Designing a minibinder for the lasso peptide biosynthesis B2 protein

The target was the lasso peptide biosynthesis B2 protein from Actinomycetes: MKMHGFPLCLGDPLDELSYGEYRSTPRLSRFNIQVLRAAFWAAKACRETRKALPVSGVNTEVRVPASLPIGSRRGVDAVLRRLSPTCLERSLVKQRWLASHGVDAEVVIGVRREDSDFTAHAWLDHETTEKLLVQYSIIHRLPAPSNNSTRK

The starting binder was: MKKKKKKKKLSKKEKKRLKKQFKQFLRNFKVLLSIFKNLLKQRKEQKNNPRNEGEQEEQQQQIQKLKEFKKYIKKSVKKKKKEFAKLIKKK

The two are predicted to dock like this:
Amino acid sequence: MKMHGFPLCLGDPLDELSYGEYRSTPRLSRFNIQVLRAAFWAAKACRETRKALPVSGVNTEVRVPASLPIGSRRGVDAVLRRLSPTCLERSLVKQRWLASHGVDAEVVIGVRREDSDFTAHAWLDHETTEKLLVQYSIIHRLPAPSNNSTRK
Amino acid sequence: MKKKKKKKKLSKKEKKRLKKQFKQFLRNFKVLLSIFKNLLKQRKEQKNNPRNEGEQEEQQQQIQKLKEFKKYIKKSVKKKKKEFAKLIKKK
Repeated sequence: MKMHGFPLCLGDPLDELSYGEYRSTPRLSRFNIQVLRAAFWAAKACRETRKALPVSGVNTEVRVPASLPIGSRRGVDAVLRRLSPTCLERSLVKQRWLASHGVDAEVVIGVRREDSDFTAHAWLDHETTEKLLVQYSIIHRLPAPSNNSTRK
Repeated sequence: MKKKKKKKKLSKKEKKRLKKQFKQFLRNFKVLLSIFKNLLKQRKEQKNNPRNEGEQEEQQQQIQKLKEFKKYIKKSVKKKKKEFAKLIKKK
């Protein structure tokens, strides 16, 4: 005997989704209107995040995307590739997009001293490699935004 | 006393590219300082409201480490400003 689950009532927390499951979802055509909507969101989110970061720092909140299918991520990825945001701007925008689909990712912030110079880098926790951990000292982790904010 | 004639003159296009790169560097520096300001504030608040005796010492060590990083960031900016000024003013 097998029962298929039905969606629970409105207002329940979104189900968590692994990054692997997210990534395996097929992408929509680049001409799909939902891909264009996702691209528009990503471009606006990048611009607003760039303006907010010098003021709000680690407390910067990224614009919440409309409800869009996972496959429309093609538009987000295309915008991030073409606008060449900083690594922190890119990581924050991707983190918000992933959170809207129930995928929790932390933004990791690392720093590196080189003689009398200083380098900072940011990435999502699933992108972490041993090479990054040797090169950078982690100074902060930004947890994924709460999905409960979309309920209120 | 001798003249130095090694320095290569930058083209207008190269100067414009360097100015754009330096402007981006300054923007990134401002963001980084904002992050460190927030982190220092968080750690100082945690130090003033400890739950454990050991927590207060750990917060002080983290505050000192963040202050040292902030100092290195400011030193790096000062060095980069000097290097940029030399590059742009050369003929």

All structures here were modelled rather than measured, so every effect on binding is a prediction.

The first design made the edit N38Q in the binder's first helix, where Asn38 lay against Val58 in a target loop and hydrogen-bonded to its backbone. Computed binding stayed about the same, and Asn38 was retained. The glutamine kept that bond, added one to the backbone of target Ser56 and packed against Gly57 and Val58, while binder Ser34 lost its bond to the backbone of target Leu53. The gain and the loss may have cancelled.

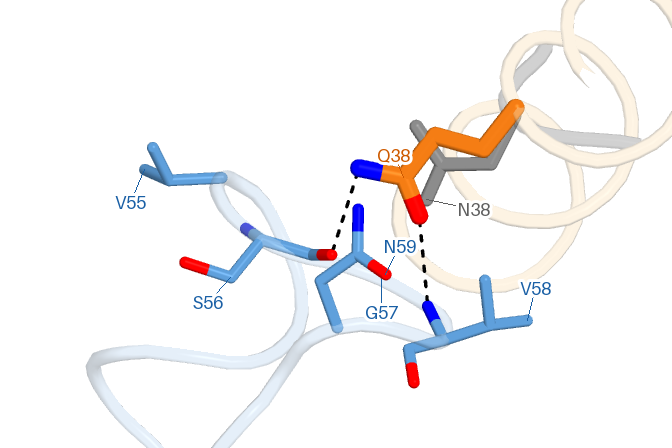
N38Q is shown beside target Ser56, Gly57 and Val58, with the old side chain gray, the new one orange and the target's residues blue. In every panel, a dashed line is a polar contact in that particular model; the text follows the consensus of the predictions, so the two can differ.

Next, N38R replaced the same asparagine and its bond to the target's Val58 backbone. This was predicted to impair binding severely, and the edit was dropped. The binder could not be placed with any confidence, so there were no reliable contacts to interpret. Possibly a long, charged side chain fitted poorly against a loop that had accommodated either neutral amide.

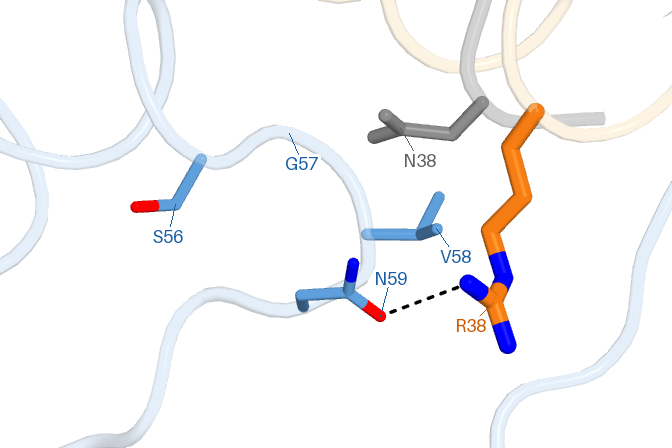
N38R is shown with target Ser56, Gly57, Val58 and Asn59.

In the binder's second helix, F69Y added a hydroxyl to a ring that rested on Val111, Arg113, Phe118 and Ile139 of the target's strands. The design outperformed the starting binder in silico and became the best design so far. Tyr69 touched the same residues and made no new hydrogen bond, so the contacts did not explain the gain. A tyrosine may simply suit a patch where hydrophobic side chains meet an arginine.

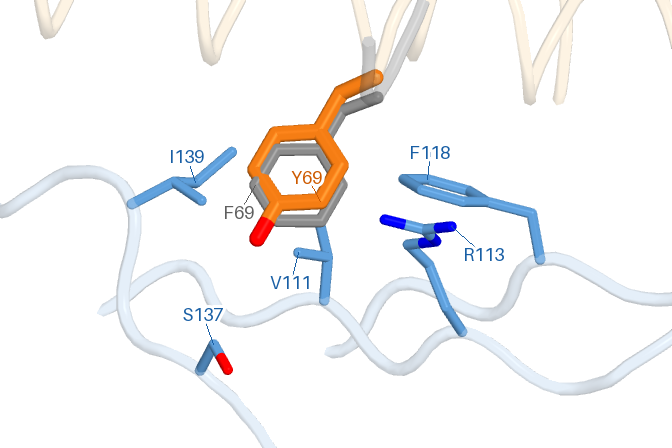
F69Y is shown with target Val111, Arg113, Phe118 and Ile139.

On that background, R27Y changed a first-helix arginine that had lain against target Arg50 in the starting model but now had no consistent contact. Computed binding went up, and Tyr27 was carried forward with Tyr69. The new ring packed against target Arg50, Pro54, Thr86 and Glu89, with hydrogen bonds to Glu89 and the backbone of Arg50. Binder Lys79 also regained a bond to target Ser116 seen in the starting model. Tyrosine probably worked by supplying both a flat packing surface and a polar tip, and it removed a positive charge from beside Arg50.

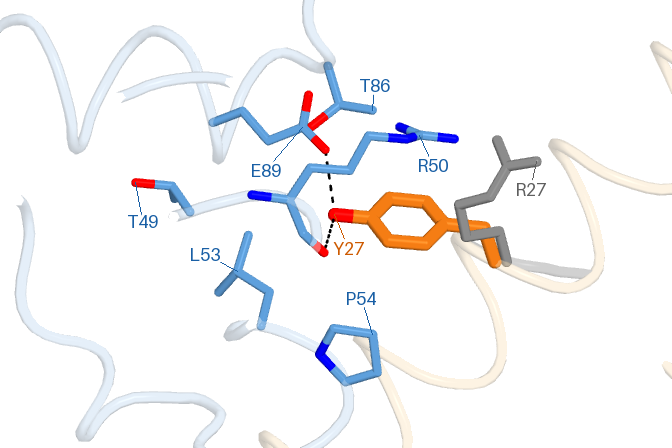
R27Y is shown with target Arg50, Pro54, Thr86 and Glu89.

Y72A cut back a second-helix tyrosine that leaned on target Arg113. The edit was expected neither to help nor to hurt, and it was not adopted. Even the small alanine touched Arg113, and it contacted Phe118 too, suggesting that the helix sat close enough for the ring to be dispensable.

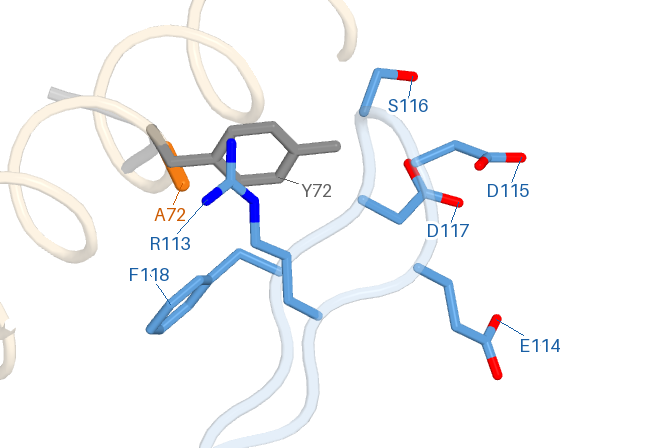
Y72A is shown with the target stretch from Arg113 to Phe118.

Y72T exchanged that same ring, lying on target Arg113, for a short, branched side chain. The design performed about as well in silico as the best design so far, which kept Tyr72. Threonine packed against target Phe118 instead. With tyrosine, alanine and threonine all comparable, this position appeared to touch the target without contributing much.

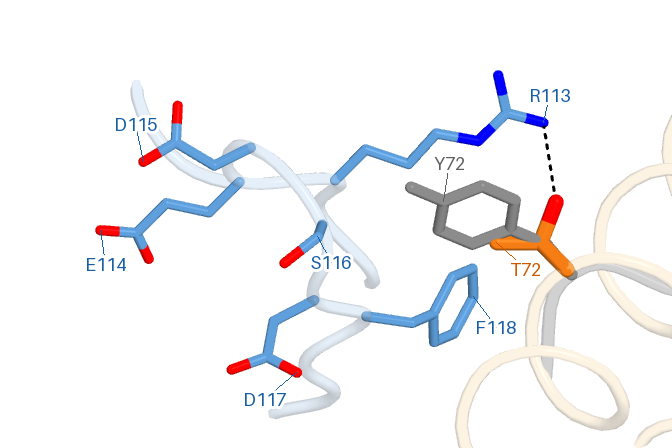
Y72T is shown near target Arg113, Asp117 and Phe118.

Back in the first helix, R43W replaced an arginine that only grazed target Ile139 and His140. Computed binding hardly moved, and the arginine stayed. The tryptophan found no lasting contact with the target, so its large hydrophobic surface presumably went unused.

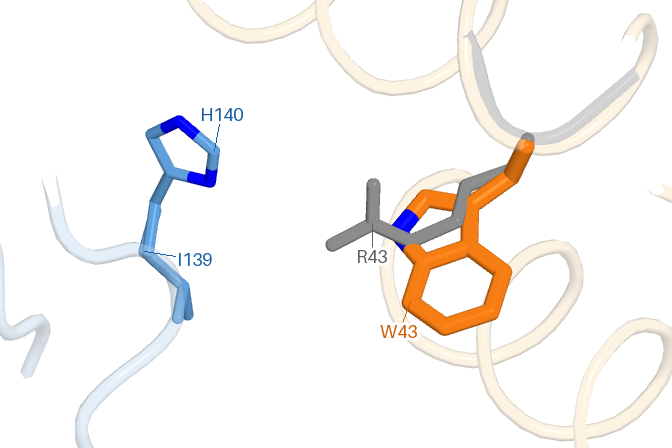
R43W is shown with target Ile139 and His140.

At the neighbouring binder position, Q42E put a negative charge on a side chain that brushed target Val58, Asn59 and His140. No real change in binding was predicted, and the edit was set aside. Glu42 kept only a faint contact with His140, probably remaining too exposed to solvent for its charge to matter.

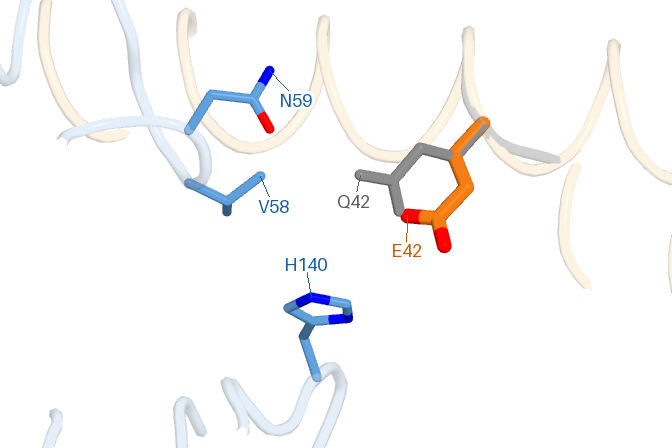
Q42E is shown with target Val58, Asn59 and His140.

S76W enlarged a second-helix serine that just reached target Ser116. The design ran level with the best design so far in silico and was not kept. Trp76 packed on target Phe118, but binder Lys79 lost its hydrogen bond to Ser116. The bulky ring may have traded one interaction for another, or the extra packing may have been worth little.

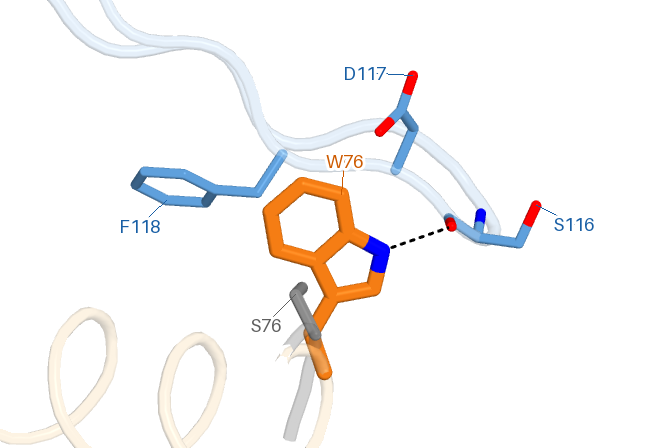
S76W is shown with target Ser116, Asp117 and Phe118.

R43E reversed the charge of the binder arginine at the fringe of target Ile139 and His140. Computed binding was essentially unchanged, so Arg43 remained. Like the tryptophan, the glutamate formed no persistent contact. Since positive, negative and aromatic side chains fared alike, the position seemed to lie outside the working interface.

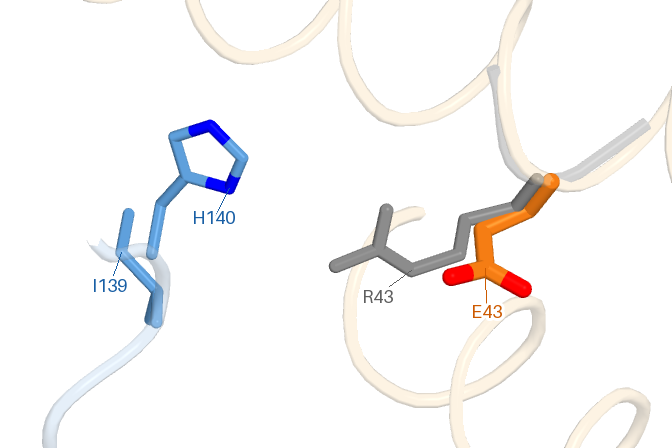
R43E is shown with target Ile139 and His140.

The next design combined Q24M, S34T and I73L. In the binder's first helix, Gln24 had hydrogen-bonded to target Arg50, while Ser34 had packed on Pro54 and bonded to the backbone of Leu53, Pro54 and Gly57. In the second helix, Ile73 had rested on target Phe118. Together the edits were predicted to improve binding, and all three joined the two tyrosines in the best design so far.

Met24 only skimmed target Arg50 and Thr86. Thr34 still packed on Pro54 but kept just the backbone bond to that residue, and Leu73 stayed on Phe118. Hydrogen bonds were therefore lost even as the prediction improved, and the contacts offered no clear explanation. A snugger hydrophobic fit, or the greater helix preference of methionine and leucine, could have contributed, but no edit was tested alone and none could be credited.

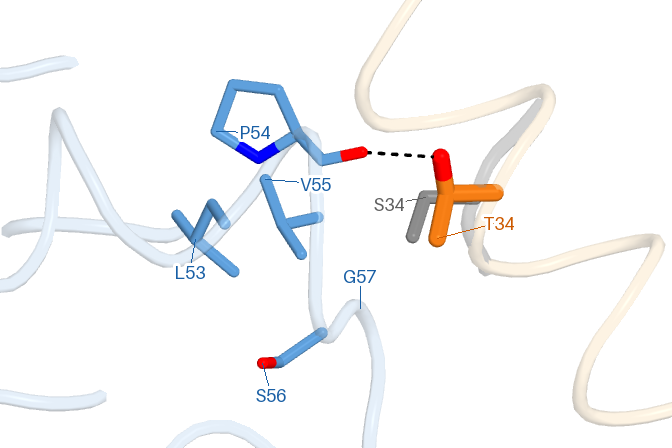
S34T is shown with target Leu53, Pro54 and Gly57.

S76F then changed the binder serine that, in this background, lightly touched target Ser116 and Phe118. It was expected to make little difference and was not retained. Phe76 packed against target Ser116, Asp117 and Phe118, and binder Arg43 picked up a hydrogen bond to the backbone of target Ile139. As with tryptophan, more contact brought no predicted benefit, perhaps because this polar edge of the site had little to offer a ring.

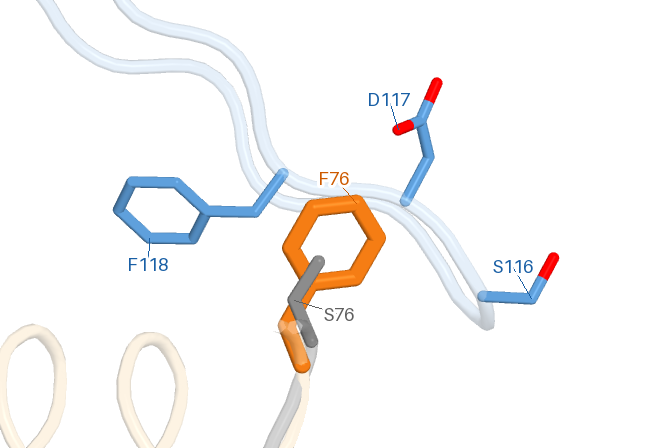
S76F is shown with target Ser116, Asp117 and Phe118.

K89A shortened a lysine in the binder's C-terminal tail that had no regular contact with the target. Computed binding held steady, and the lysine was left in place. The alanine made no contact either, as one would expect away from the interface.

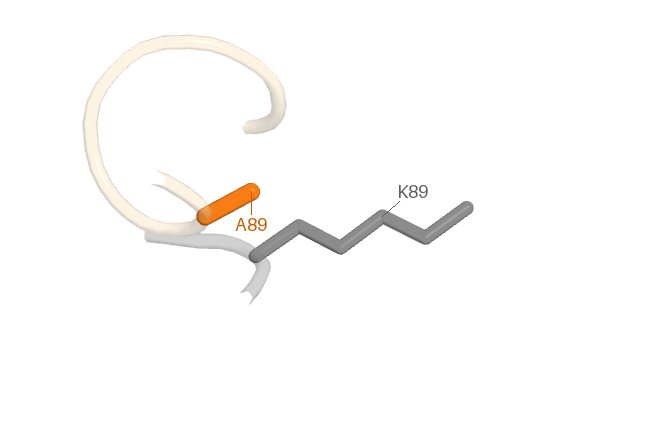
K89A is shown, with no target residue close enough to be drawn.

E55K reversed a charge in the binder's second helix, at a glutamate that did not engage the target. The design neither outperformed nor underperformed the best design so far in silico, and Glu55 stayed. The lysine also remained clear of the target, which likely explained the indifference to its charge.

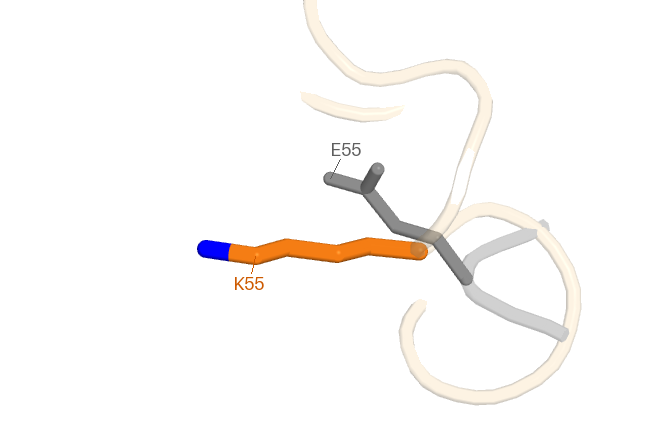
E55K is shown, with no target residue near enough to appear.

Another design brought together T34Y, N38L and K79E. Binder Thr34 had packed on target Pro54 and bonded to its backbone, Asn38 had done likewise with Val58, and Lys79 had lain against Ser116 and hydrogen-bonded to it. Computed binding went down, and none of these edits was carried forward.

Tyr34 left Pro54 to lie along target Val55, Ser56 and Gly57, bonding to the Val55 backbone. Leu38 still touched Val58, but its side chain could not hydrogen-bond. Glu79 scarcely reached Ser116, and binder Leu39 lost its packing on target Ile139. The large ring may have shifted the first helix, the leucine may have left backbone groups unsatisfied, or the glutamate may have been repelled by target Asp117. With the edits made together, these possibilities could not be separated.

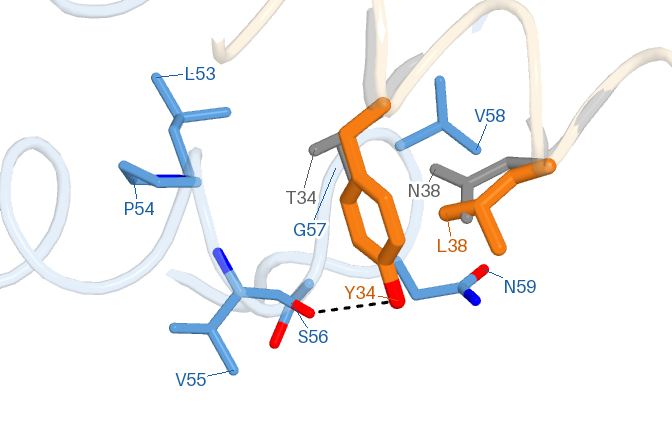
T34Y and N38L are shown with the target stretch from Leu53 to Asn59.

The best design overall carried Q24M, R27Y, S34T, F69Y and I73L. It had a confidently modelled interface and far outperformed the starting binder in silico. Its sequence was: MKKKKKKKKLSKKEKKRLKKQFKMFLYNFKVLLTIFKNLLKQRKEQKNNPRNEGEQEEQQQQIQKLKEYKKYLKKSVKKKKKEFAKLIKKK

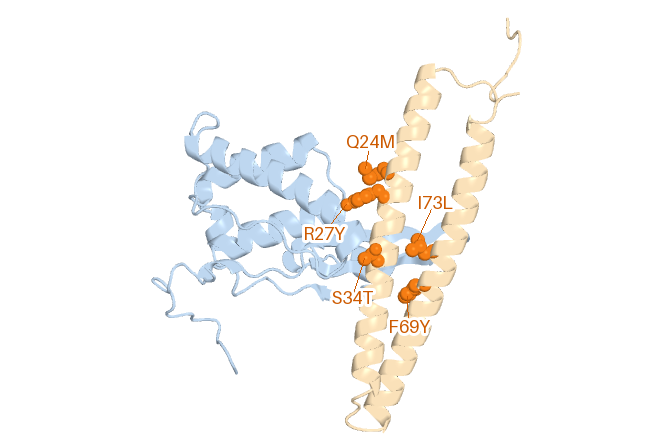
The whole final complex is shown with the target pale blue, the binder pale orange and the side chains that differ from the start as orange spheres.

For this target, the predictions favored a binder that covered two surfaces. Along the target's stretch from Arg50 to Val58, they favored tyrosine at binder position 27, packing by Pro54 and hydrogen-bonding to Arg50 and Glu89. The best design also placed a small hydroxyl side chain at 34 and a neutral amide at 38, both bonding to target backbone. On the target's strands, around Val111, Phe118 and Ile139, they favored tyrosine over phenylalanine at binder position 69, accompanied by an aliphatic residue at 73 and by Lys79 reaching target Ser116. The binder's Lys30, Val31, Leu32, Ile35, Phe36 and Leu39 supplied the remaining, mostly hydrophobic packing, though they were never varied.

The predictions argued most strongly against arginine at binder position 38, and also against combining Tyr34, Leu38 and Glu79. They gave no reward for aromatic bulk at 43 or 76, or for the charge changes at 42, 43, 55 and 89, and they did not require a ring at 72. Additional contacts alone were a poor guide to computed binding.